# Editing a nanobody against a putative transcription coactivator

The target is a putative transcription coactivator from Bilateria, or possibly one domain of it.

Target sequence: MSFNVGDRVFAKVRGYPPWPARVEDCIGDKSKPKAQKYSVLFYGTYETATLGPKDLFAYKDFKDKYGQQQKRKFFNEGLWEIENNPTVTPPGLGGLAAKLQ

Starting nanobody (the binder), numbered sequentially along the chain: QVQLVEYGGGSVQAGGYLRLSCVASGSNVGKGDMGWYRQAPGKERELVASITGDGSTNYADSVKGRFTISRDNAKNTVYLQMNSLKPEDTAVYYCAAKSYLFGIWRYWGQGTQVTVSS

In silico complex, binder last:
């Protein structure tokens, strides 16, 4: 299975349910799809990780299986974002609370 | 992309005070567990203070009663008030944030130098 930048996925991290995420970058030799790695942004938390294709599941194909609400902090916010605001830009440099009082 | 940026480092005389701040951006990790570590030359990095998302604090024995960690979740900022500074507090101070998804101190600032002269 291969993915493109911008693809919506569920991403599997050890100890957590598959998490709503967006592919941010594709890393490695594209002629070797099994060796591809993907940088993903986790909706809700806005953390990132590099994962292999075996840990990624296409959103549209797995929405019914993995898209159930959970008690984990930010998971349900992430589910809303992957459906309703999938291009969200994380709170960041232009909106930093570092503006001095 | 997660960024942690420290402010407030500098040089002071023994007995003085400094207040460090750390602003988190690019992620919601600044609303979770945050901490301050320090590293003096030739020594291992050590925990100075930590604060959980709900406000519980922990301190190294060497700073208890002198340092206070606090947070402002609306600003994604954690603070370290350092009073009664001693020359042995001289170190680079690093802000750290715990990952929600990996359960470790995964995110680190570049550090700010604190120098306490006798």
């Amino acid at each position: 299975m291969s993915f493109n930048v911008g693809d919506r996925v569920f991403a599997k991290v050890r100890g957590y349910p598959p998490w709503p995420a967006r592919v941010e970058d594709c890393i490695g030799d594209k002629s070797k799809p099994k060796a591809q790695k993907y940088s993903v942004l986790f909706y809700g938390t806005y953390e990132t990780a590099t994962l292999g294709p075996k840990d990624l599941f296409a959103y549209k194909d797995f929405k019914d299986k993995y898209g159930q609400q959970q008690k984990r902090k930010f998971f349900n916010e992430g589910l809303w974002e992957i459906e309703n605001n999938p291009t969200v830009t994380p709170p960041g440099l232009g909106g930093l609370a570092a503006k001095l009082q | 992309q997660v960024q942690l940026v420290e402010y407030g480092g500098g040089s002071v005389q023994a007995g003085g005070y400094l207040r460090l701040s750390c602003v988190a951006s690019g992620s919601n990790v600044g609303k979770g567990d945050m901490g301050w570590y320090r590293q003096a030359p030739g020594k291992e990095r050590e925990l100075v203070a930590s604060i959980t998302g709900d406000g519980s604090t922990n301190y190294a024995d060497s700073v208890k009663g002198r340092f206070t960690i606090s947070r402002d979740n609306a600003k994604n900022t954690v603070y370290l008030q350092m009073n009664s500074l001693k020359p042995e507090d001289t170190a680079v101070y690093y802000c750290a944030a715990k990952s929600y998804l990996f359960g470790i101190w995964r995110y680190w600032g570049q550090g700010t130098q604190v120098t306490v002269s006798s």

Nothing here has been tested at the bench: the structures and all effects on binding are a model's predictions.

Mutant 1. What does Leu101Val do in the binder's CDR3 loop? Result: The mutant underperforms the starting design in silico. Leu101 nestles against Tyr16, Trp19, Phe42 and Glu47 of the target, and its backbone hydrogen-bonds to Glu47. With valine, the model cannot place the binder reliably. Valine is also hydrophobic but is a carbon shorter, so it may reach too little of this aromatic pocket. The starting design remains the current lead, on which the next edit is made.

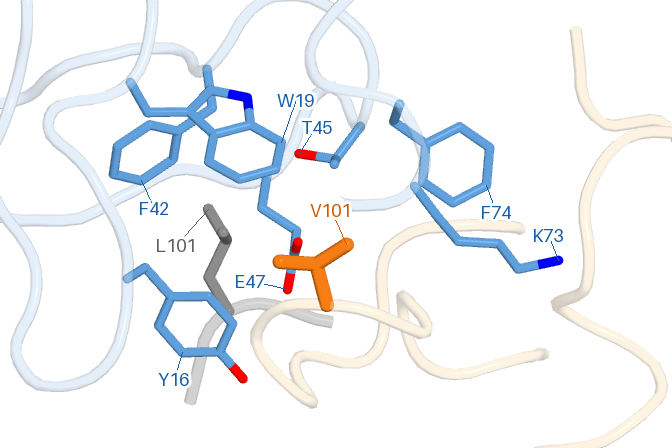
Leu101Val is shown near target Tyr16, Trp19, Phe42 and Glu47, with the old side chain gray, the new one orange and target residues blue. Throughout, dashed lines are the polar contacts of just the one model drawn; a bond that most other predictions lack is treated as absent in the text.

Mutant 2. How does Val29Lys, in CDR1, compare with the current lead? Result: It is predicted to bind more weakly and is set aside. Val29 rests against the target's Glu47. Although a lysine could in principle pair with that acid, no dependable pose emerges. A compact nonpolar group may suit this spot better than a long, flexible, charged one.

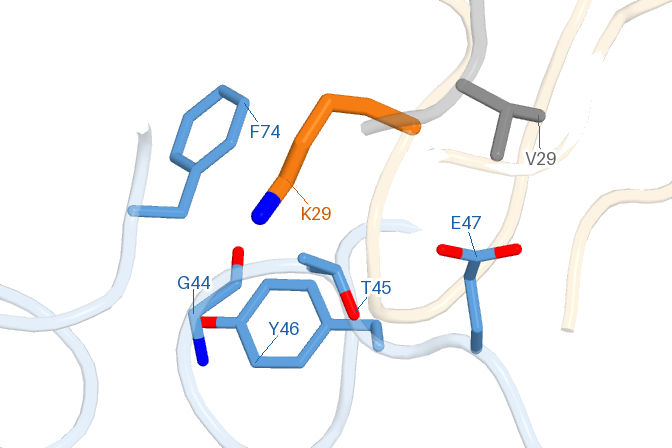
Val29Lys is laid onto the earlier design's pose, near target Thr45, Glu47 and Phe74.

Mutant 3. What follows from Tyr100Lys in CDR3? Result: The predicted effect is negative, and the current lead stands. Tyr100 lies against target Thr45, Lys73 and Phe74, while its backbone hydrogen-bonds to Tyr16 and Glu47. The lysine mutant's placement is uncertain. The edit removes a broad ring and brings positive charge near the target's Lys73, and either change could be costly.

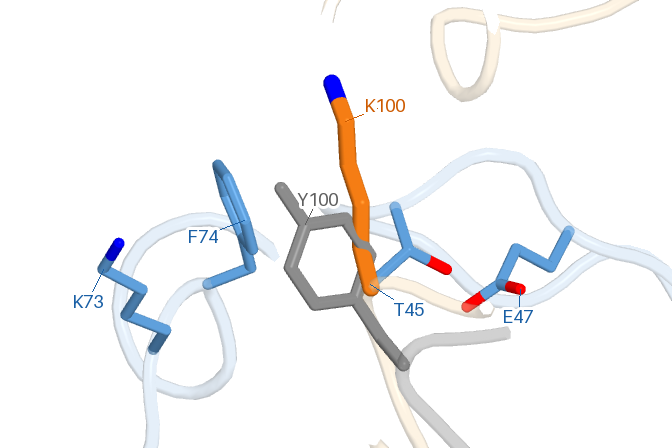
Tyr100Lys is shown with target Thr45, Glu47, Lys73 and Phe74.

Mutant 4. How does the binder respond to Asn28Pro in CDR1? Result: The edit is predicted to boost binding, and this mutant becomes the current lead. Asn28 touches target Thr45 and Phe74, hydrogen-bonds to the backbone of Gly44, and makes a backbone-to-backbone bond with Thr45. Proline gives up the hydrogen bonds but stays against Thr45 and Phe74 as the pose shifts. Its nonpolar ring may suit that surface, and its rigidity may steady the loop enough to outweigh the lost bonds.

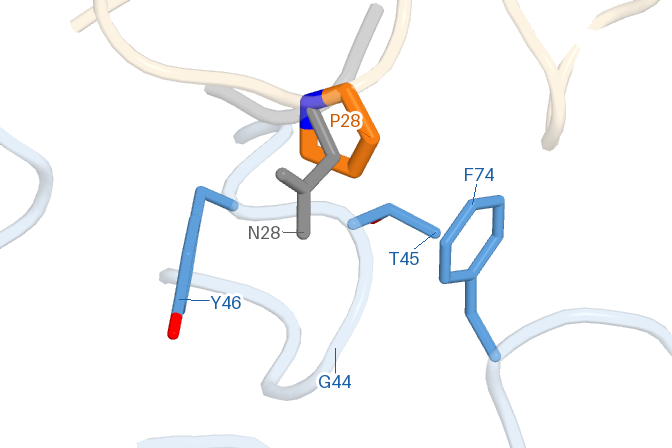
Asn28Pro is shown with target Gly44, Thr45, Tyr46 and Phe74.

Mutant 5. What happens with Leu101Tyr in CDR3? Result: The mutant is predicted to bind much more weakly than the current lead, so leucine stays. Leucine's fit against target Tyr16, Trp19, Phe42 and Glu47 gives way to a complex the model cannot settle. An aromatic pocket need not welcome another ring: tyrosine is probably too bulky, and its hydroxyl may lack a partner.

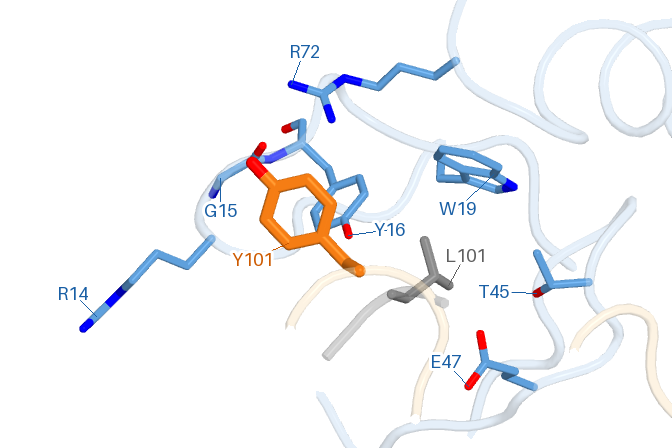
Leu101Tyr is laid onto the earlier design's pose, near target Tyr16, Trp19, Glu47 and Arg72.

Mutant 6. What is the effect of Ser99Arg in CDR3? Result: It is predicted to be severely damaging and is dropped. Ser99 hydrogen-bonds to the target's Glu47, whereas arginine yields no trustworthy pose. Binder residues 29, 100, 101 and 107 also gather around Glu47, so there may be no room for a large side chain, even one of complementary charge.

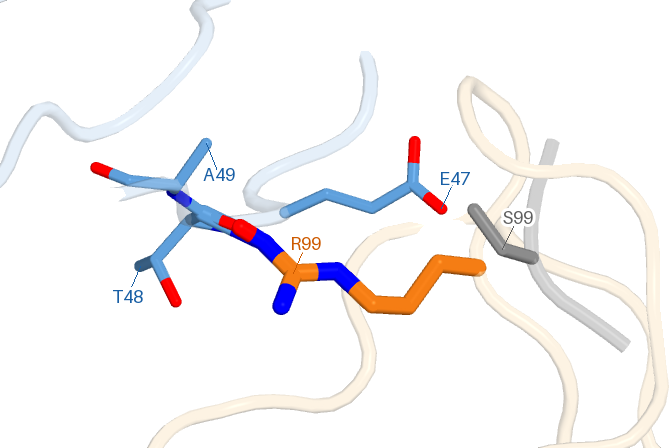
Ser99Arg is shown with target Glu47, Thr48 and Ala49.

Mutant 7. How does Ser99Gly fare at the same position? Result: It underperforms the current lead by a wide margin in silico, and serine is retained. Glycine has no hydroxyl to offer the target's Glu47, and the binder's position becomes unclear. Together with the arginine mutant, this suggests a need for a small hydrogen-bonding side chain, though glycine may also loosen the loop.

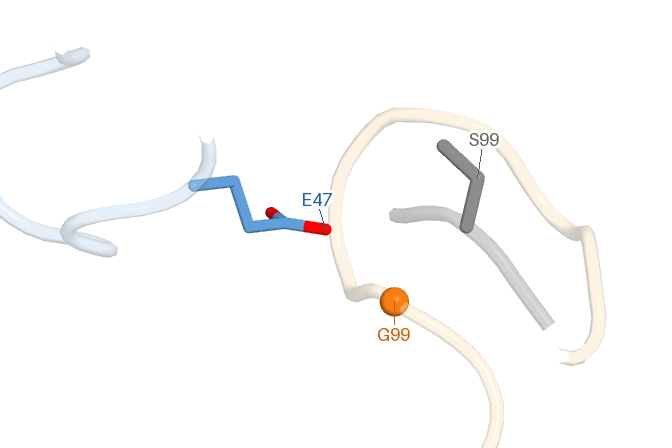
Ser99Gly is shown with target Glu47.

Mutant 8. What does Tyr100Gly do to the current lead? Result: The predicted effect is strongly negative, so the edit is discarded. In this lead, Tyr100 contacts target Thr45 and Phe74 and bonds through its backbone to Tyr16 and Glu47. Glycine could in principle keep backbone bonds, yet it gives no reliable complex. The ring probably matters both as a contact surface and as a support for the loop's shape.

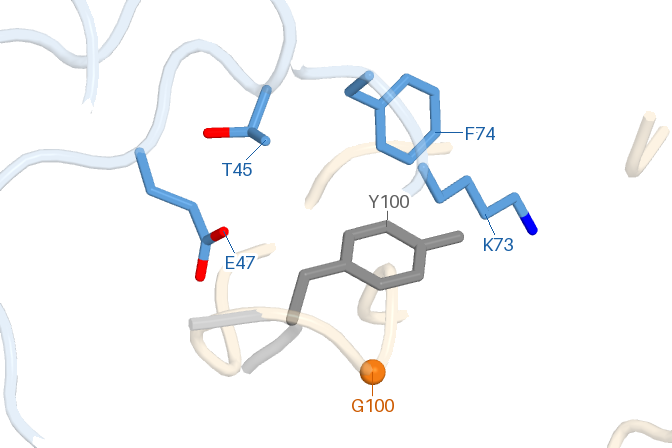
Tyr100Gly is shown with target Thr45, Glu47, Lys73 and Phe74.

Mutant 9. What comes of Leu101Thr in CDR3? Result: The edit is predicted to diminish binding and is not kept. In a shifted pose, threonine still touches target Trp19 and Phe42 and keeps the backbone bond to Glu47. It adds hydrogen bonds to Thr45 and Glu47 and a backbone bond to Arg72, but lacks leucine's packing against Tyr16 and Glu47. Nearby, binder Phe102 gains contact with Phe42, while binder Tyr100 loses its backbone bond to Tyr16. The new polar contacts apparently cannot make up for a smaller hydrophobic side chain.

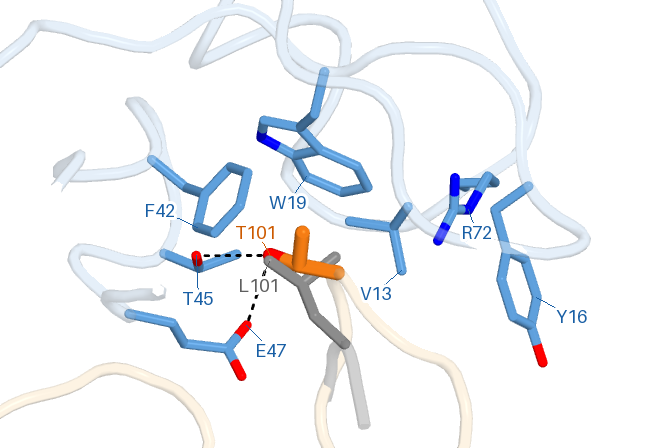
Leu101Thr is shown with target Tyr16, Trp19, Phe42, Thr45, Glu47 and Arg72.

Mutant 10. How does Arg106Gln, later in CDR3, affect the design? Result: The mutant is predicted to bind more weakly, leaving the current lead unchanged. Arg106 hydrogen-bonds to the backbone of target Thr48. Glutamine makes no lasting contact with the target, and the pose moves. Glutamine can donate hydrogen bonds too, but it may be too short to bridge this gap.

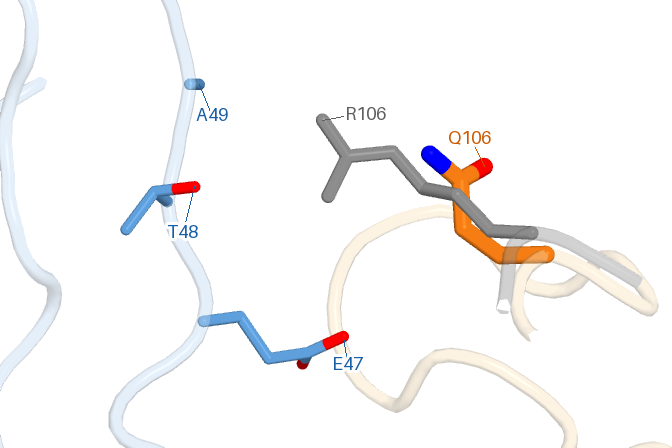
Arg106Gln is shown with target Glu47, Thr48 and Ala49.

Mutant 11. What happens when CDR1 receives Pro28Thr? Result: This mutant underperforms in silico, and proline stays. Pro28 sits against target Thr45 and Phe74, but with threonine the model finds no convincing arrangement. Threonine is of similar size, so the difference may lie in its polar hydroxyl or in the loss of proline's restraint on the backbone.

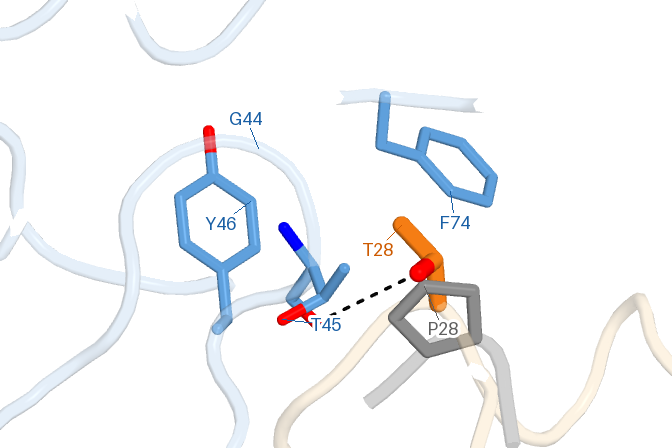
Pro28Thr is shown with target Gly44, Thr45, Tyr46 and Phe74.

Mutant 12. And what of Pro28Asp? Result: The edit is predicted to diminish binding sharply and is rejected. Proline's contact with target Thr45 and Phe74 is again replaced by an uncertain pose. Besides freeing the backbone, aspartate would bring negative charge beside a phenyl ring, where shedding its bound water is likely to be expensive.

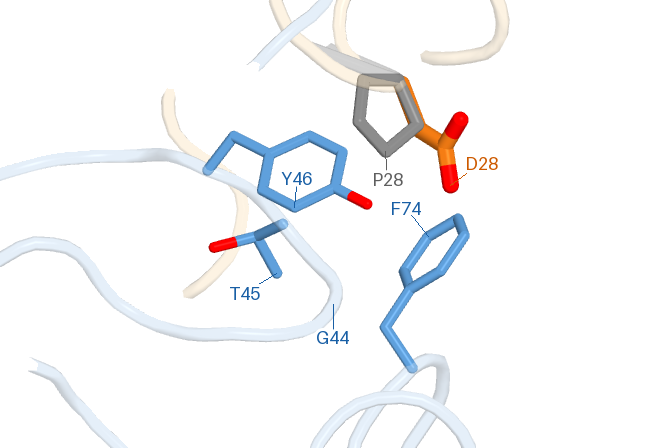
Pro28Asp is laid onto the earlier design's pose, near target Gly44, Thr45, Tyr46 and Phe74.

Mutant 13. How does Val29Ser in CDR1 compare? Result: It is predicted to be highly damaging, so the current lead keeps valine. Val29 leans on the target's Glu47, and although serine could hydrogen-bond to a glutamate, the mutant has no well-defined placement. Since lysine also loses here, valine's nonpolar bulk seems more useful than a potential polar partner for the acid.

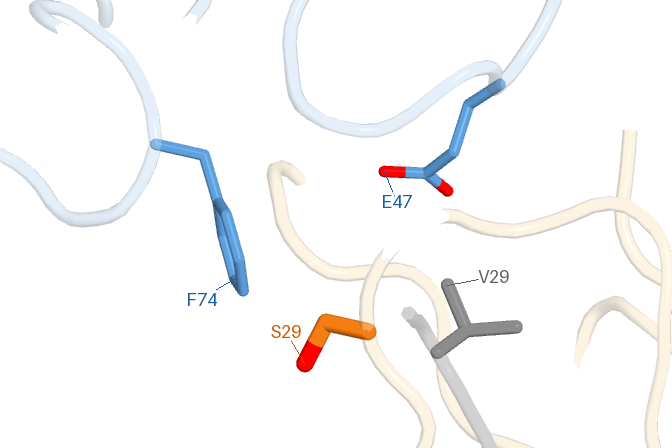
Val29Ser is laid onto the earlier design's pose, near target Glu47 and Phe74.

Mutant 14. What does Lys31Thr do in CDR1? Result: The edit is predicted to be advantageous, and it joins Asn28Pro in a new current lead. Lys31 has no persistent contact with the target, and threonine only grazes the target's Phe74. So faint a contact does not explain the gain. Removing a flexible positive side chain near the target's basic Arg72 and Lys73 might help, but that is conjecture.

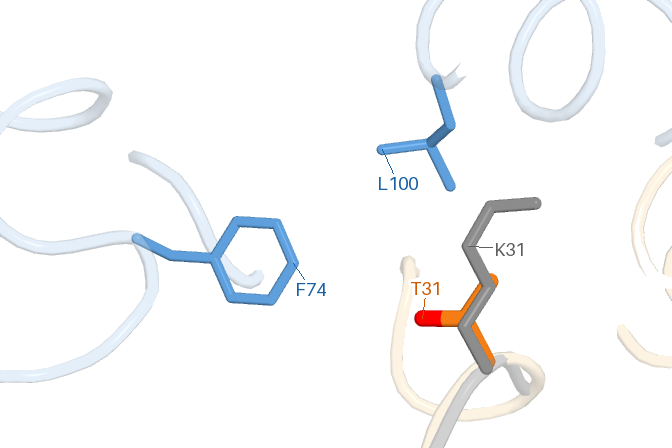
Lys31Thr is shown with target Phe74 and Leu100.

Mutant 15. With Thr31 in place, what is the effect of Pro28Asn, which restores the starting residue? Result: The predicted effect is negative, and proline is kept. Asparagine recovers its hydrogen bonds to the backbone of target Gly44 and Thr45 and still touches Phe74. It lacks proline's packing against Thr45, although binder Tyr100 picks up contact there. Proline thus comes out ahead in both backgrounds, suggesting that its shape and stiffness are worth more than these bonds.

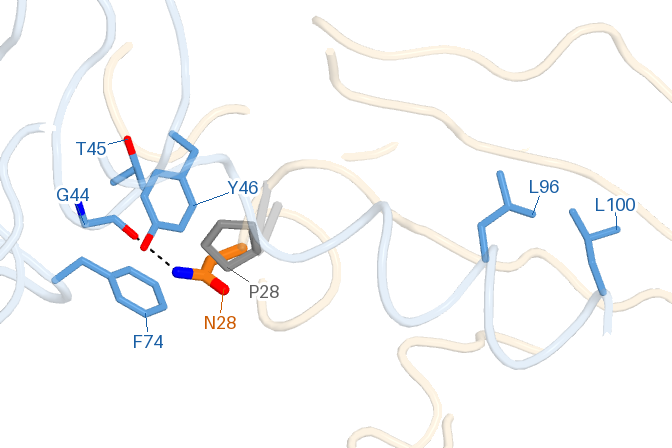
Pro28Asn is shown with target Gly44, Thr45, Tyr46 and Phe74.

Mutant 16. How does Tyr100Lys behave now that the binder carries Pro28 and Thr31? Result: The mutant is predicted to bind far more weakly than the current lead and is dropped. Here Tyr100 lies against target Lys73 and Phe74, with backbone bonds to Tyr16 and Glu47. Lysine once more leaves the pose unresolved. Both lysine and glycine lose at this position, which points to the missing ring as the common cause.

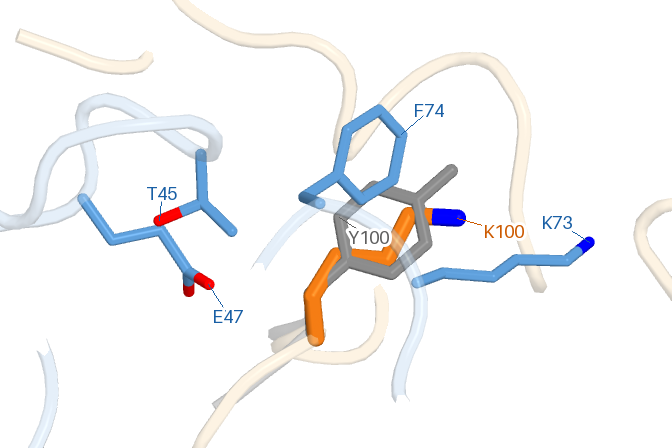
Tyr100Lys is shown in this background with target Thr45, Glu47, Lys73 and Phe74.

Mutant 17. What follows from Phe102Leu in CDR3? Result: It underperforms markedly in silico, so phenylalanine remains. Phe102 covers a nonpolar patch formed by target Val13, Phe42 and Ala49. With leucine, no credible pose is found. Hydrophobicity alone appears insufficient, and the patch may need the breadth and flatness of an aromatic ring.

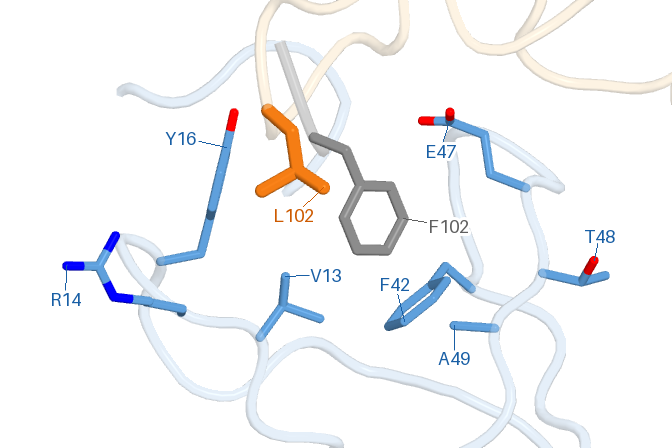
Phe102Leu is laid onto the earlier design's pose, near target Val13, Phe42 and Ala49.

Mutant 18. What does Leu101Tyr do in this background? Result: The edit is predicted to diminish binding greatly, and the current lead holds. Leu101 fits against target Tyr16, Trp19, Phe42 and Glu47, with backbone bonds to Tyr16 and Glu47. Tyrosine again prevents a reliable placement. The repeated outcome supports the idea that the pocket cannot take so large a side chain.

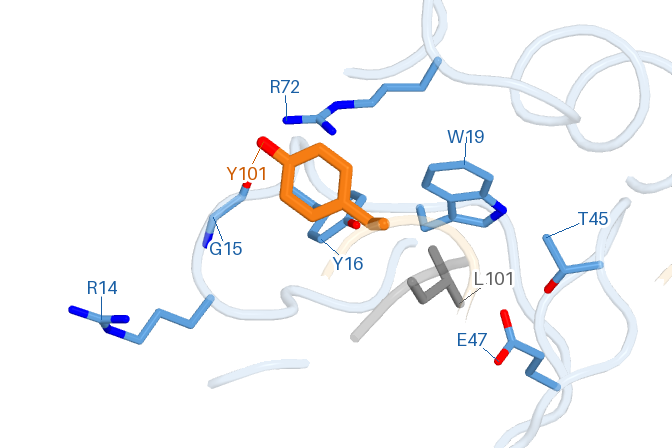
Leu101Tyr in this background is laid onto the earlier design's pose, near target Tyr16, Trp19, Glu47 and Arg72.

Mutant 19. How does Leu101Ile compare with the current lead? Result: The mutant outperforms it in silico and takes its place. Isoleucine keeps leucine's contacts with target Trp19, Phe42 and Glu47, including the backbone bond to Glu47. It trades packing against Tyr16 for Val13, and its backbone bonds to Arg72 instead of Tyr16. Binder Tyr100 makes the same backbone switch and gains contact with Thr45. Valine and threonine branch as isoleucine does but are smaller, so the benefit probably comes from keeping leucine's nonpolar volume in a better-fitting shape.

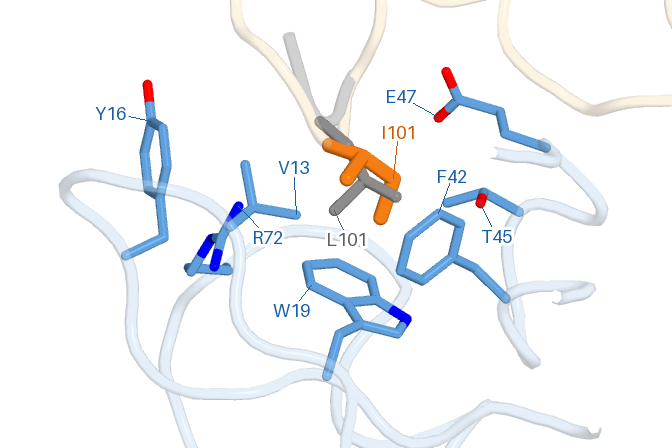
Leu101Ile is shown with target Val13, Tyr16, Trp19, Phe42, Glu47 and Arg72.

The best design overall carries Asn28Pro, Lys31Thr and Leu101Ile. It is predicted to bind much more tightly than the starting nanobody, although confidence in its modelled interface is only moderate.

Final sequence: QVQLVEYGGGSVQAGGYLRLSCVASGSPVGTGDMGWYRQAPGKERELVASITGDGSTNYADSVKGRFTISRDNAKNTVYLQMNSLKPEDTAVYYCAAKSYIFGIWRYWGQGTQVTVSS

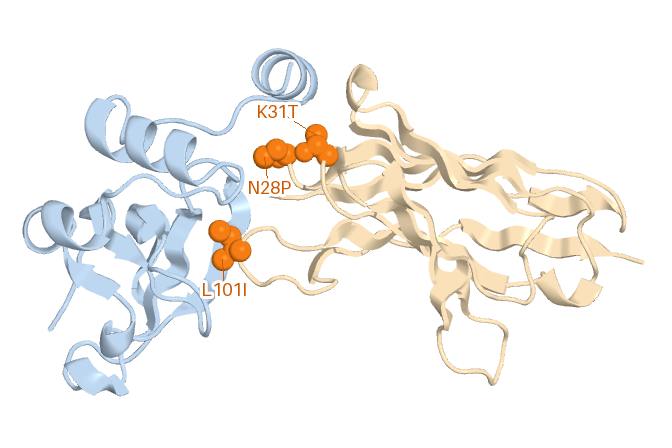
The whole final complex is shown with the target pale blue, the binder pale orange and the side chains that differ from the start as orange spheres.

What does this target want from a binder? The predictions favor an interface carried by binder positions 99 to 102 in CDR3. Position 101 does best with a medium-sized aliphatic side chain, isoleucine ahead of leucine, against target Val13, Trp19 and Phe42. Aromatic rings are preferred on either side: Tyr100 against target Thr45, Lys73 and Phe74, and Phe102 over target Val13, Phe42 and Ala49. The target's Glu47 is the polar hub, bonding to binder Ser99, Tyr107 and the backbone at 100 and 101. The predictions favor the small hydroxyl of serine at 99, and the reach of arginine at 106 to the backbone of target Thr48.

In CDR1, they favor compact side chains: proline at 28 against target Thr45 and Phe74, valine at 29 against Glu47, and threonine over lysine at 31. Binder Ser27 bonds to the backbone of target Thr45, and framework Ser25 touches target Leu93, but these residues, like Tyr107, are never varied, so their importance is untested.

The predictions argue against shrinking or enlarging position 101, removing the rings at 100 or 102, and putting polar or charged residues at 28 or 29. They also discourage placing lysine at 29 or arginine at 99 merely because the target's Glu47 is close. At these positions, a snug fit appears to count for more than an extra charge or hydrogen bond.